# Fitting a Nanobody to a Bacterial DUF2442 Domain

How does a binder engage a surface where charged and hydrophobic groups lie side by side? On this bacterial DUF2442 domain-containing protein, the site spans β-strands and a short loop, with arginines and glutamates interspersed among alanine, valine and isoleucine. Covering the hydrophobic groups is generally favorable, but stripping water from their charged neighbors has a cost.

Target sequence: MMYWDIIEVRSIAPRELAVRFEDGLSGVIYIDLSFCTGVFDPLRNDQMAGSAQVSNGVVVWPNGLDLAPDTMYREIKRSPDRRYNLFR

Starting nanobody: QLQLVESGGGLVQPGGSLRLSCEASGSISSIFLMAWYRQAPGKQRELVAWILTDGSTYYADSVKGRFTISRDNAKNTVYLQMNSLRPEDTAIYYCAAFGRGSGSNRPHWGKGTPVTVSS

In silico complex, binder last:
Amino acid sequence: MMYWDIIEVRSIAPRELAVRFEDGLSGVIYIDLSFCTGVFDPLRNDQMAGSAQVSNGVVVWPNGLDLAPDTMYREIKRSPDRRYNLFR
Amino acid sequence: QLQLVESGGGLVQPGGSLRLSCEASGSISSIFLMAWYRQAPGKQRELVAWILTDGSTYYADSVKGRFTISRDNAKNTVYLQMNSLRPEDTAIYYCAAFGRGSGSNRPHWGKGTPVTVSS
Repeated sequence: MMYWDIIEVRSIAPRELAVRFEDGLSGVIYIDLSFCTGVFDPLRNDQMAGSAQVSNGVVVWPNGLDLAPDTMYREIKRSPDRRYNLFR
Repeated sequence: QLQLVESGGGLVQPGGSLRLSCEASGSISSIFLMAWYRQAPGKQRELVAWILTDGSTYYADSVKGRFTISRDNAKNTVYLQMNSLRPEDTAIYYCAAFGRGSGSNRPHWGKGTPVTVSS
């Protein structure tokens, strides 16, 4: 169990996810539509994007897509507003 | 059994101020984010602001510099101070709490408090 493992995820808007990490850090991930290309294209759909869950310390979607937590943790920790924005 | 009770809504003139309150009760230890949303007639519910347990805050661009979210941990209450109100701020304002939920990722919602900005 790593301190950057995600233990909770909640959708506050379709591509805006509240997360809590193993060590108690919390923050929000924003997934811009520019990021939703290629394998991430399904996240352009609001219902799919809003269906994120936690599996084994990572954020996963029903289609098997996932995002690793280590970069999320680092960016949220250094962010004054606890926000990590994913753009392409 | 988390419950959220909003108050402080009402009728106010443009340029005026209101302070909304959201008091949480019940299983509050699981909450890690509280937020204000609003829904104007005929529009989708939109995020206005959120606050984390460490006090970090976020504001939608449409309200930055005019609205302030804050938290009183002793009272388990989150506030939304709304200054320089405009007619386009007219909406039902909802409090939401994000945390552990049994078998569900849904937030806990309050019933809403209406705000009308009109001369």

Residues are numbered sequentially along each chain, without an antibody numbering scheme. All structures here are predicted, and every effect on binding is a model's judgment of the interface rather than a measurement. Each trial alters the incumbent, the best binder so far, in its complementarity-determining regions (CDRs).

## Trial 1: p.Phe32Tyr

This substitution adds a hydroxyl to Phe32 in CDR1, whose ring rests against target Glu8, Arg10, Ala18, Val19 and Arg20. By the model, the variant is far less likely to bind, and the starting design stays. No reliable pose emerges, but one inference is that a polar group at the ring's tip is costly to bury here.

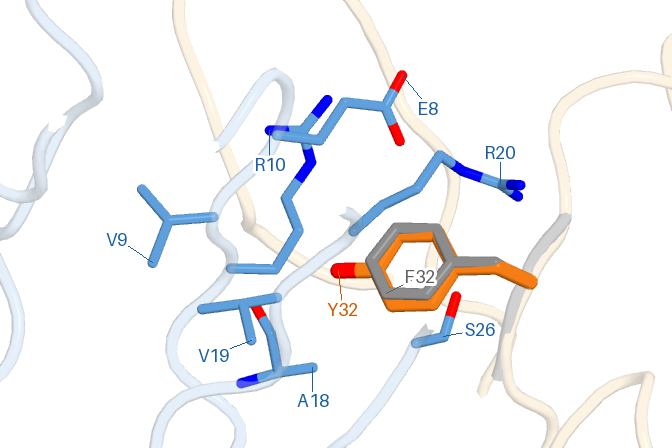
Binder p.Phe32Tyr is overlaid on the earlier pose, with the old side chain gray, the new one orange, and target residues, including Glu8, Ala18 and Arg20, blue. Dashes in these pictures mark polar contacts in a single prediction; a bond that most other predictions lack is treated as absent in the text.

## Trial 2: p.Arg106Gln

Arg106 in CDR3, which has no persistent contact with the target, becomes a neutral glutamine. Predicted affinity is higher, and the variant becomes the incumbent.

Gln106 makes no lasting contact either. Elsewhere, binder Arg100 gains a backbone hydrogen bond to target Glu8, while binder Asn105 stops packing against target Arg10. Removing a positive charge may ease the approach to an arginine-rich surface or let the loop settle differently.

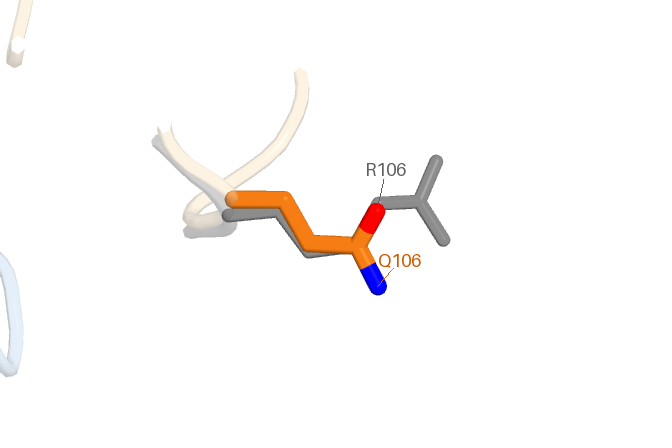
Binder p.Arg106Gln is shown with no target residue close enough to draw.

## Trial 3: p.Ile31Val

Valine shortens CDR1 residue Ile31, which does not steadily touch the target, by one carbon. The substitution is predicted to stabilize the complex and is carried forward with Gln106. Val31 gains no partner, so the contacts do not explain the improvement.

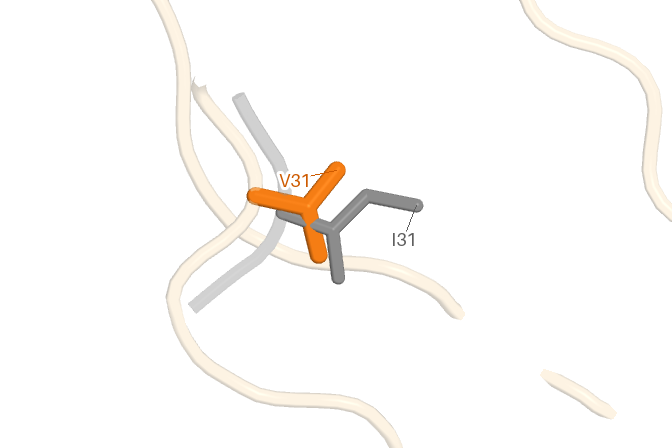
Binder p.Ile31Val appears without any nearby target residue.

## Trial 4: p.Phe32Tyr

Tyrosine replaces Phe32 in the updated incumbent, where the ring meets target Ser26 as well as Glu8, Arg10, Ala18, Val19 and Arg20. Predicted affinity is far lower, and phenylalanine stays. The model again cannot place the binder with confidence. The same result in two backgrounds points to the hydroxyl itself as the difficulty.

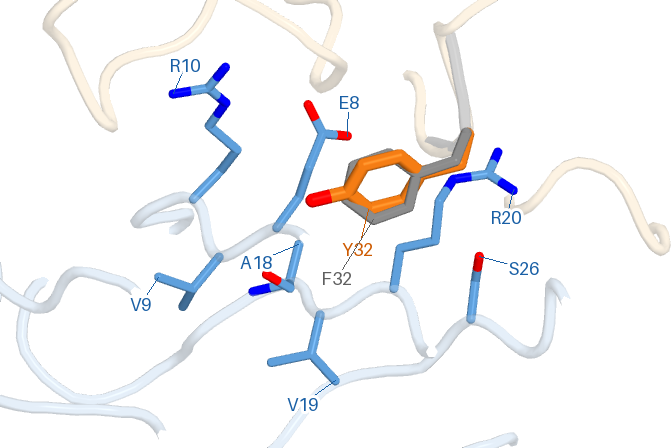
Binder p.Phe32Tyr is shown among target residues including Arg10, Ala18, Arg20 and Ser26.

## Trial 5: p.Met34Ala, p.Leu52Gly and p.Arg100Lys

Met34 in CDR1 has no regular target partner, Leu52 in CDR2 lies against target Ser26 and Arg82, and Arg100 in CDR3 bonds through its backbone to target Glu8. Together, the substitutions are predicted to destabilize the complex greatly, and none is kept.

There is no dependable pose to inspect. Glycine removes the leucine's packing surface, and alanine may weaken the nanobody's interior, but their effects cannot be separated from each other or from that of lysine.

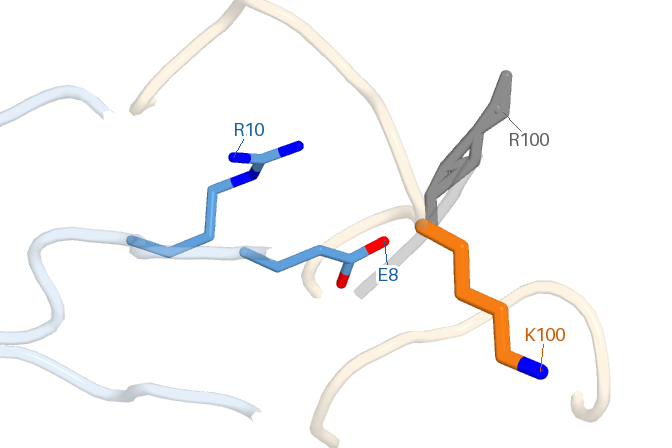
Binder p.Arg100Lys is shown beside target Glu8 and Arg10.

## Trial 6: p.Phe32Leu

Leucine puts a branched hydrocarbon in place of the Phe32 ring, on the target patch around Ala18 and Val19. The model rates this variant less likely to bind, so the incumbent stands.

Leu32 still meets target Glu8, Ala18, Val19 and Arg20, but loses Arg10 and Ser26. Binder Ser30 gains a backbone hydrogen bond to target Arg20, binder Leu33 reaches target Ile12 and Ala18, and binder Leu47 leaves target Ala13. The smaller side chain probably covers the patch less completely than a flat ring.

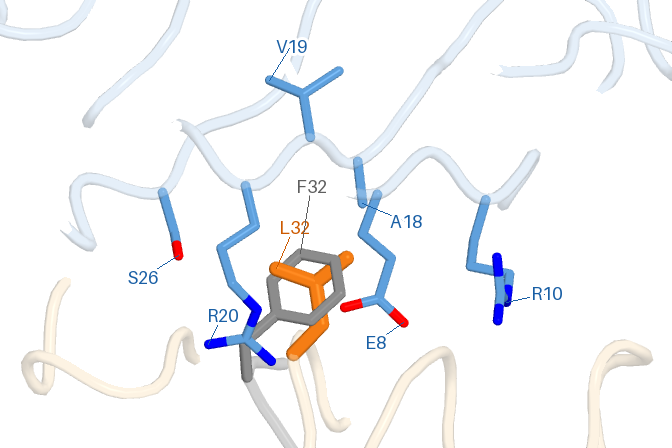
Binder p.Phe32Leu is drawn with target Glu8, Arg10, Ala18, Val19, Arg20 and Ser26.

## Trial 7: p.Ser30Gly, p.Tyr58Asp and p.Gly103Arg

Tyr58 in CDR2 leans on target Arg83, whereas Ser30 in CDR1 and Gly103 in CDR3 make no sustained contact. Predicted affinity rises, and all three substitutions enter the incumbent.

Asp58 preserves the packing against target Arg83, adds a salt bridge to it, and hydrogen-bonds to target Tyr30. Binder Gly30 grazes target Glu8 and Arg20, while Arg103 finds no stable partner. Binder Leu33, Leu47 and Trp50 all gain packing against target Ile12. The new charge pair is a plausible source of the improvement, although this trial does not isolate it.

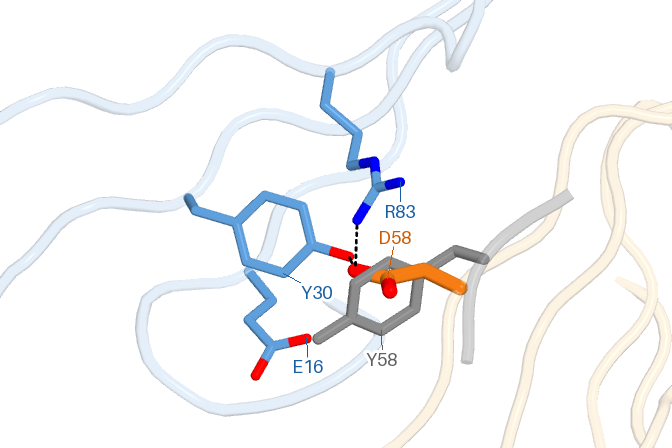
Binder p.Tyr58Asp is shown with target Glu16, Tyr30 and Arg83.

## Trial 8: p.Asp54Gln, p.Asp58Met and p.Ser104Trp

In CDR2, Asp54 forms a salt bridge with target Arg82, and Asp58 engages target Arg83 and Tyr30. The backbone of Ser104 in CDR3 bonds to target Arg10. The combination is much less likely to bind, by the model, and is discarded.

Gln54 only brushes target Leu25, Ser26 and Arg82, Met58 skims Glu16 and Arg83, and Trp104 has no lasting contact. Binder Phe32 and Ser56 lose their packing on target Arg10 and Arg82, respectively. New hydrogen bonds to target Glu16, Arg20 and Pro80 apparently cannot offset these losses, which include both salt bridges.

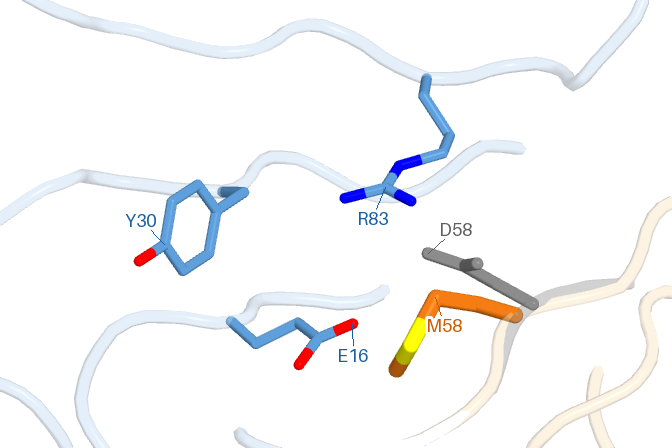
Binder p.Asp58Met is shown with target Glu16, Tyr30 and Arg83.

## Trial 9: p.Gly101Trp

A bulky tryptophan replaces Gly101, a CDR3 residue without a steady target partner. Predicted affinity is lower, and glycine remains.

Trp101 finds no partner either, although binder Arg100 gains packing and a salt bridge with target Glu8, and binder Asn105 meets target Arg10. These added contacts do not account for the decline; the loop may benefit from glycine's conformational freedom.

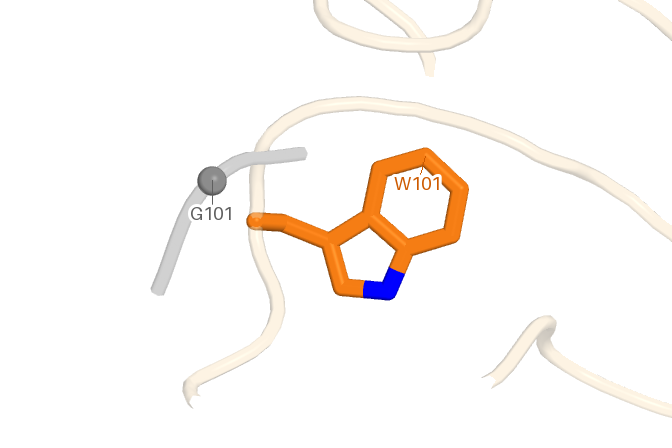
Binder p.Gly101Trp is shown with the old binder overlaid on the new pose and no target residue in range.

## Trial 10: p.Gly30Ile, p.Phe32Gln and p.Phe98His

Gly30 lightly touches target Glu8 and Arg20, Phe32 covers the patch around target Ala18, and Phe98 in CDR3 rests on target Arg10 and Ile12. The model predicts a strongly destabilized complex, leaving the incumbent unchanged.

The binder's placement is uncertain. Making two hydrophobic contact residues more polar could explain the result, though added bulk at position 30 may contribute.

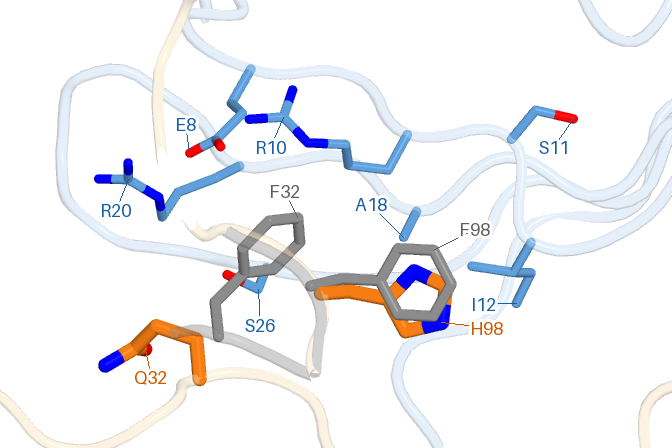
Binder p.Phe32Gln and p.Phe98His are overlaid on the earlier pose near target residues including Arg10, Ile12 and Ala18.

## Trial 11: p.Ser56Asn

Ser56 in CDR2 sits against the target's loop residues Asp81 and Arg82, and asparagine offers a larger polar group. Predicted affinity falls sharply, so serine is retained.

Asn56 keeps only the Arg82 contact, and binder Asp58 no longer packs against target Arg83. These changes are modest for so large a decline, but they suggest that CDR2 has little room here.

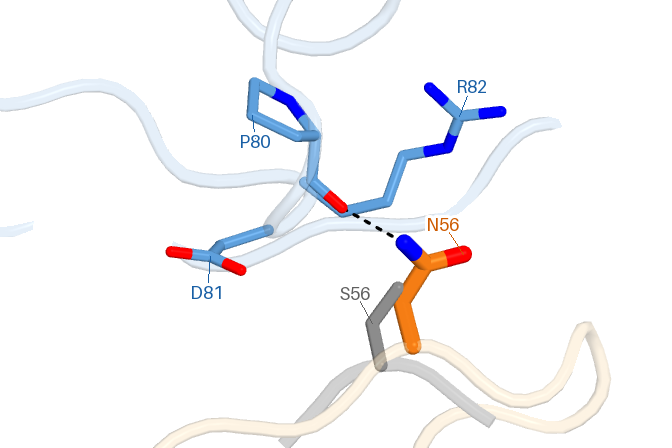
Binder p.Ser56Asn is shown beside target Pro80, Asp81 and Arg82.

## Trial 12: p.Gly30Leu

Leucine adds a hydrophobic side chain at binder Gly30, which just reaches target Glu8 and Arg20. Binding is far less likely, by the model, and the substitution is dropped.

Leu30 makes no persistent contact. Losing such light touches hardly explains the result, so the cause may be a CDR1 conformation that accommodates serine or glycine more easily than a large residue.

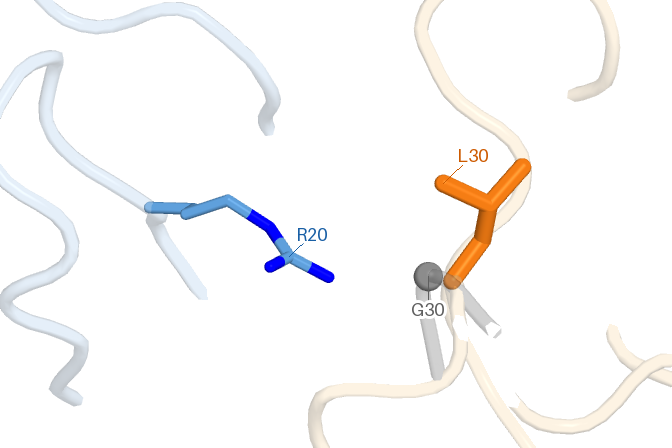
Binder p.Gly30Leu is shown near target Arg20.

## Trial 13: p.Leu52Asp

Aspartate introduces a negative charge where Leu52 lies across target Ser26, Gly27 and Arg82. This is predicted to destabilize the complex severely, and leucine stays.

No trustworthy pose results. Despite the nearby arginine, the position probably needs nonpolar packing, and a carboxylate there would lose water without necessarily reaching a positive partner.

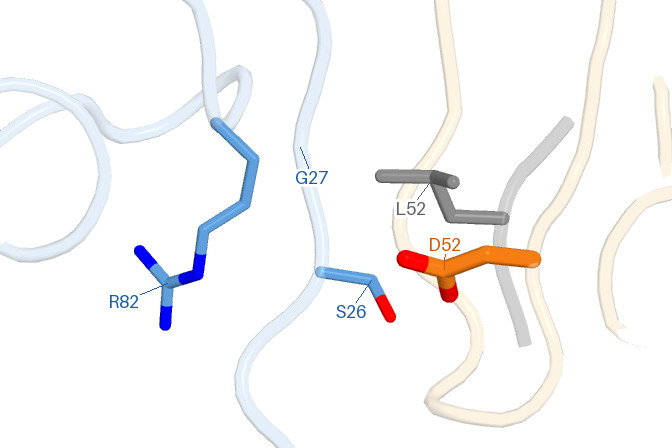
Binder p.Leu52Asp is shown with target Ser26, Gly27 and Arg82.

## Trial 14: p.Phe32Tyr, p.Arg100Asp and p.Ser104Val

Phe32 occupies the patch around target Ala18, while the backbones of Arg100 and Ser104 bond to target Glu8 and Arg10, respectively. The variant has much lower predicted affinity and is set aside.

Tyr32 hydrogen-bonds to the backbone of target Ala18 and meets Ser26, but loses Arg10, which Val104 only grazes. Asp100 keeps the backbone bond and forms a salt bridge with target Arg20, yet brings its negative charge close to Glu8. Binder Gly30 also gains a backbone bond to Arg20. Repulsion and reduced contact with Arg10 may outweigh the new bonds.

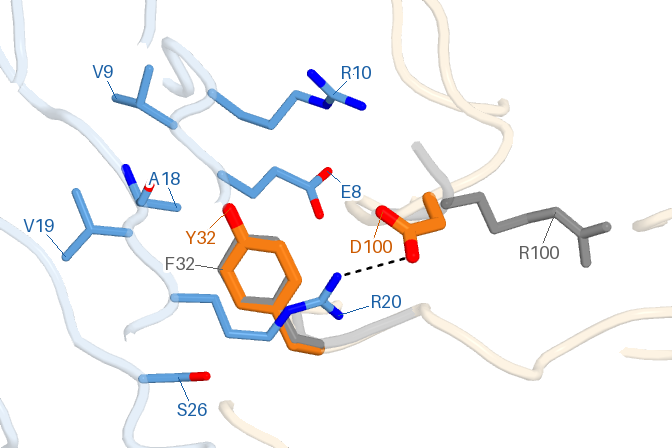
Binder p.Phe32Tyr and p.Arg100Asp appear among target residues including Glu8, Arg10, Ala18 and Arg20.

## Trial 15: p.Leu33Asp, p.Arg100Lys and p.Gly101Asn

Leu33 in CDR1 contacts target Ile12, Arg100 makes its backbone bond to target Glu8, and Gly101 has no regular partner. The model finds this variant far less likely to bind, and the incumbent holds.

With no reliable pose, the explanation is tentative. A charge beside hydrophobic Ile12 is a reasonable suspect, but either CDR3 substitution could share responsibility.

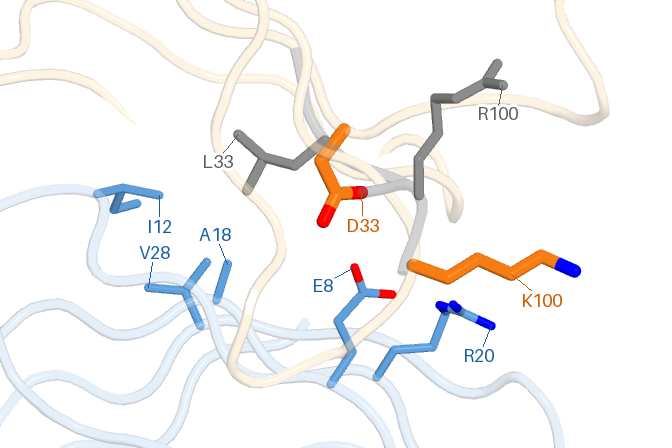
Binder p.Leu33Asp and p.Arg100Lys are overlaid on the earlier pose with target Glu8, Ile12, Ala18, Arg20 and Val28.

## Trial 16: p.Phe98Pro

Proline replaces Phe98, whose ring lies against target Arg10 and Ile12. Predicted affinity drops steeply, so phenylalanine is kept. The model settles on no convincing arrangement. Proline removes both the aromatic surface and a backbone hydrogen-bond donor, and may also distort the base of CDR3.

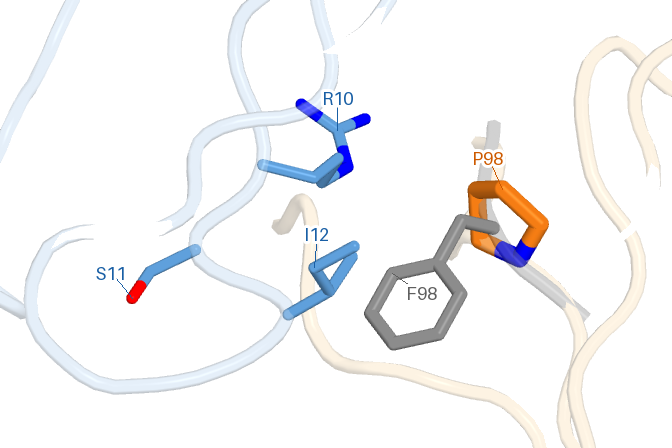
Binder p.Phe98Pro is overlaid on the earlier pose beside target Arg10, Ser11 and Ile12.

## Trial 17: p.Phe32Trp, p.Arg100Asn and p.Gly101Lys

These substitutions enlarge the Phe32 ring over target Ala18, shorten Arg100 with its backbone bond to target Glu8, and add a charge at the unengaged Gly101. Predicted affinity is essentially unchanged, and the incumbent remains.

Trp32 covers target Glu8, Ala18, Val19, Arg20 and Ser26 and hydrogen-bonds to Glu8, but leaves Arg10. Asn100 loses the backbone bond and brushes target Arg10, while Lys101 has no steady contact. A larger aromatic group appears to fit at position 32, although gains and losses among the three substitutions may cancel.

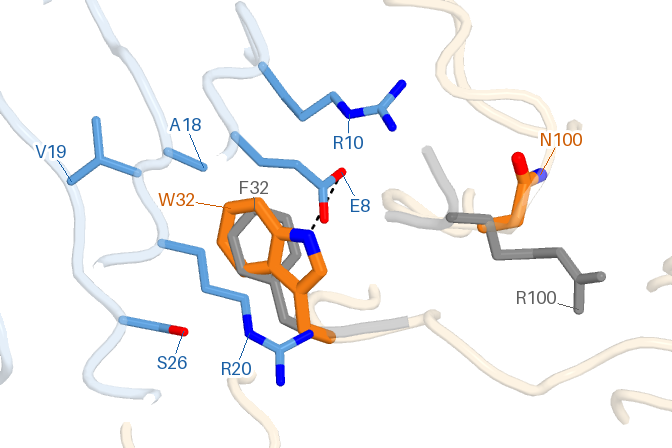
Binder p.Phe32Trp and p.Arg100Asn appear among target residues including Glu8, Arg10, Arg20 and Ser26.

## Trial 18: p.Asp58Arg

Arginine reverses the charge of Asp58, which pairs with target Arg83 and hydrogen-bonds to target Tyr30. The substitution is predicted to destabilize the complex and is not adopted.

Arg58 loses both polar interactions but finds a salt bridge with target Asp81. It still lies against Arg83, now with like charges adjacent, and the new pairing probably fails to repay these costs.

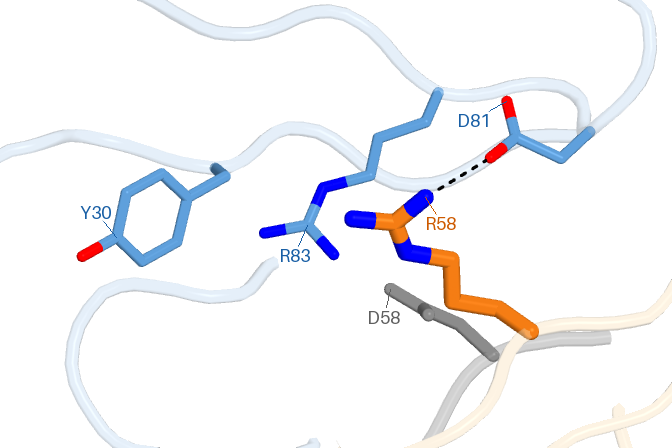
Binder p.Asp58Arg is shown with target Tyr30, Asp81 and Arg83.

## Trial 19: p.Phe32Ser, p.Phe98Leu and p.Gly99Tyr

Phe32 covers the target's Ala18 patch, Phe98 meets target Arg10 and Ile12, and Gly99 in CDR3 skims target Glu8 and Arg10. By the model, the variant is much less likely to bind, and it is rejected. No pose can be assigned with confidence. Losing both phenyl rings probably removes important packing, and Tyr99 may crowd the interface.

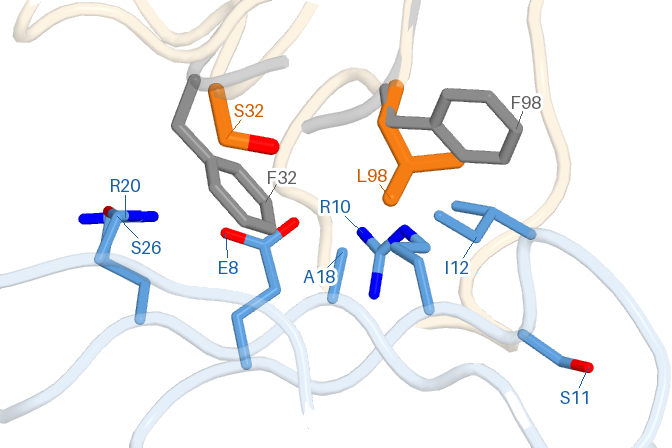
Binder p.Phe32Ser and p.Phe98Leu are overlaid on the earlier pose near target residues including Arg10, Ile12 and Ala18.

## What this target wants from a binder

The best design is the incumbent from trial 7, carrying p.Ser30Gly, p.Ile31Val, p.Tyr58Asp, p.Gly103Arg and p.Arg106Gln. Its predicted affinity is far higher than that of the starting nanobody, and its interface is modelled with confidence.

Final sequence: QLQLVESGGGLVQPGGSLRLSCEASGSISGVFLMAWYRQAPGKQRELVAWILTDGSTDYADSVKGRFTISRDNAKNTVYLQMNSLRPEDTAIYYCAAFGRGSRSNQPHWGKGTPVTVSS

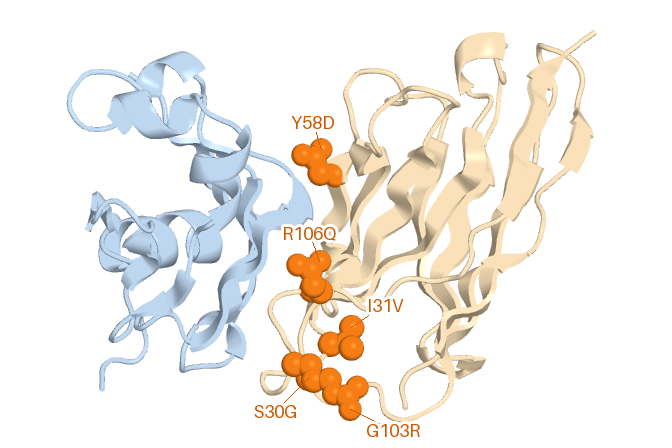
The final complex shows the target in pale blue and the binder in pale orange, with side chains that differ from the start as orange spheres.

The predictions favor hydrophobic cover over the target's strands. Binder position 32 suits phenylalanine, with tryptophan tolerated in one combination. Binder Leu33, Leu47, Trp50 and Phe98 gather around target Ile12, while Leu52 supplies nonpolar packing across target Ser26, Gly27 and Arg82.

Around this packing, the predictions favor well-placed polar partners. Binder Asp54 and Asp58 pair with target Arg82 and Arg83, with a small serine between them at position 56. Binder Tyr37 hydrogen-bonds to the backbone of target Ile12, and the backbones of binder Arg100 and Ser104 engage target Glu8 and Arg10. Positions with little direct contact matter too: the model prefers Val31 to isoleucine, Gln106 to arginine, and glycine to bulky residues at 30 and 101.

The predictions argue against tyrosine or leucine at binder position 32, aspartate at 52, asparagine at 56, a positive charge at 58 and proline at 98. In these trials, a new hydrogen bond or salt bridge does not by itself raise predicted affinity, so the safer choice is one that also preserves the existing packing and keeps like charges apart.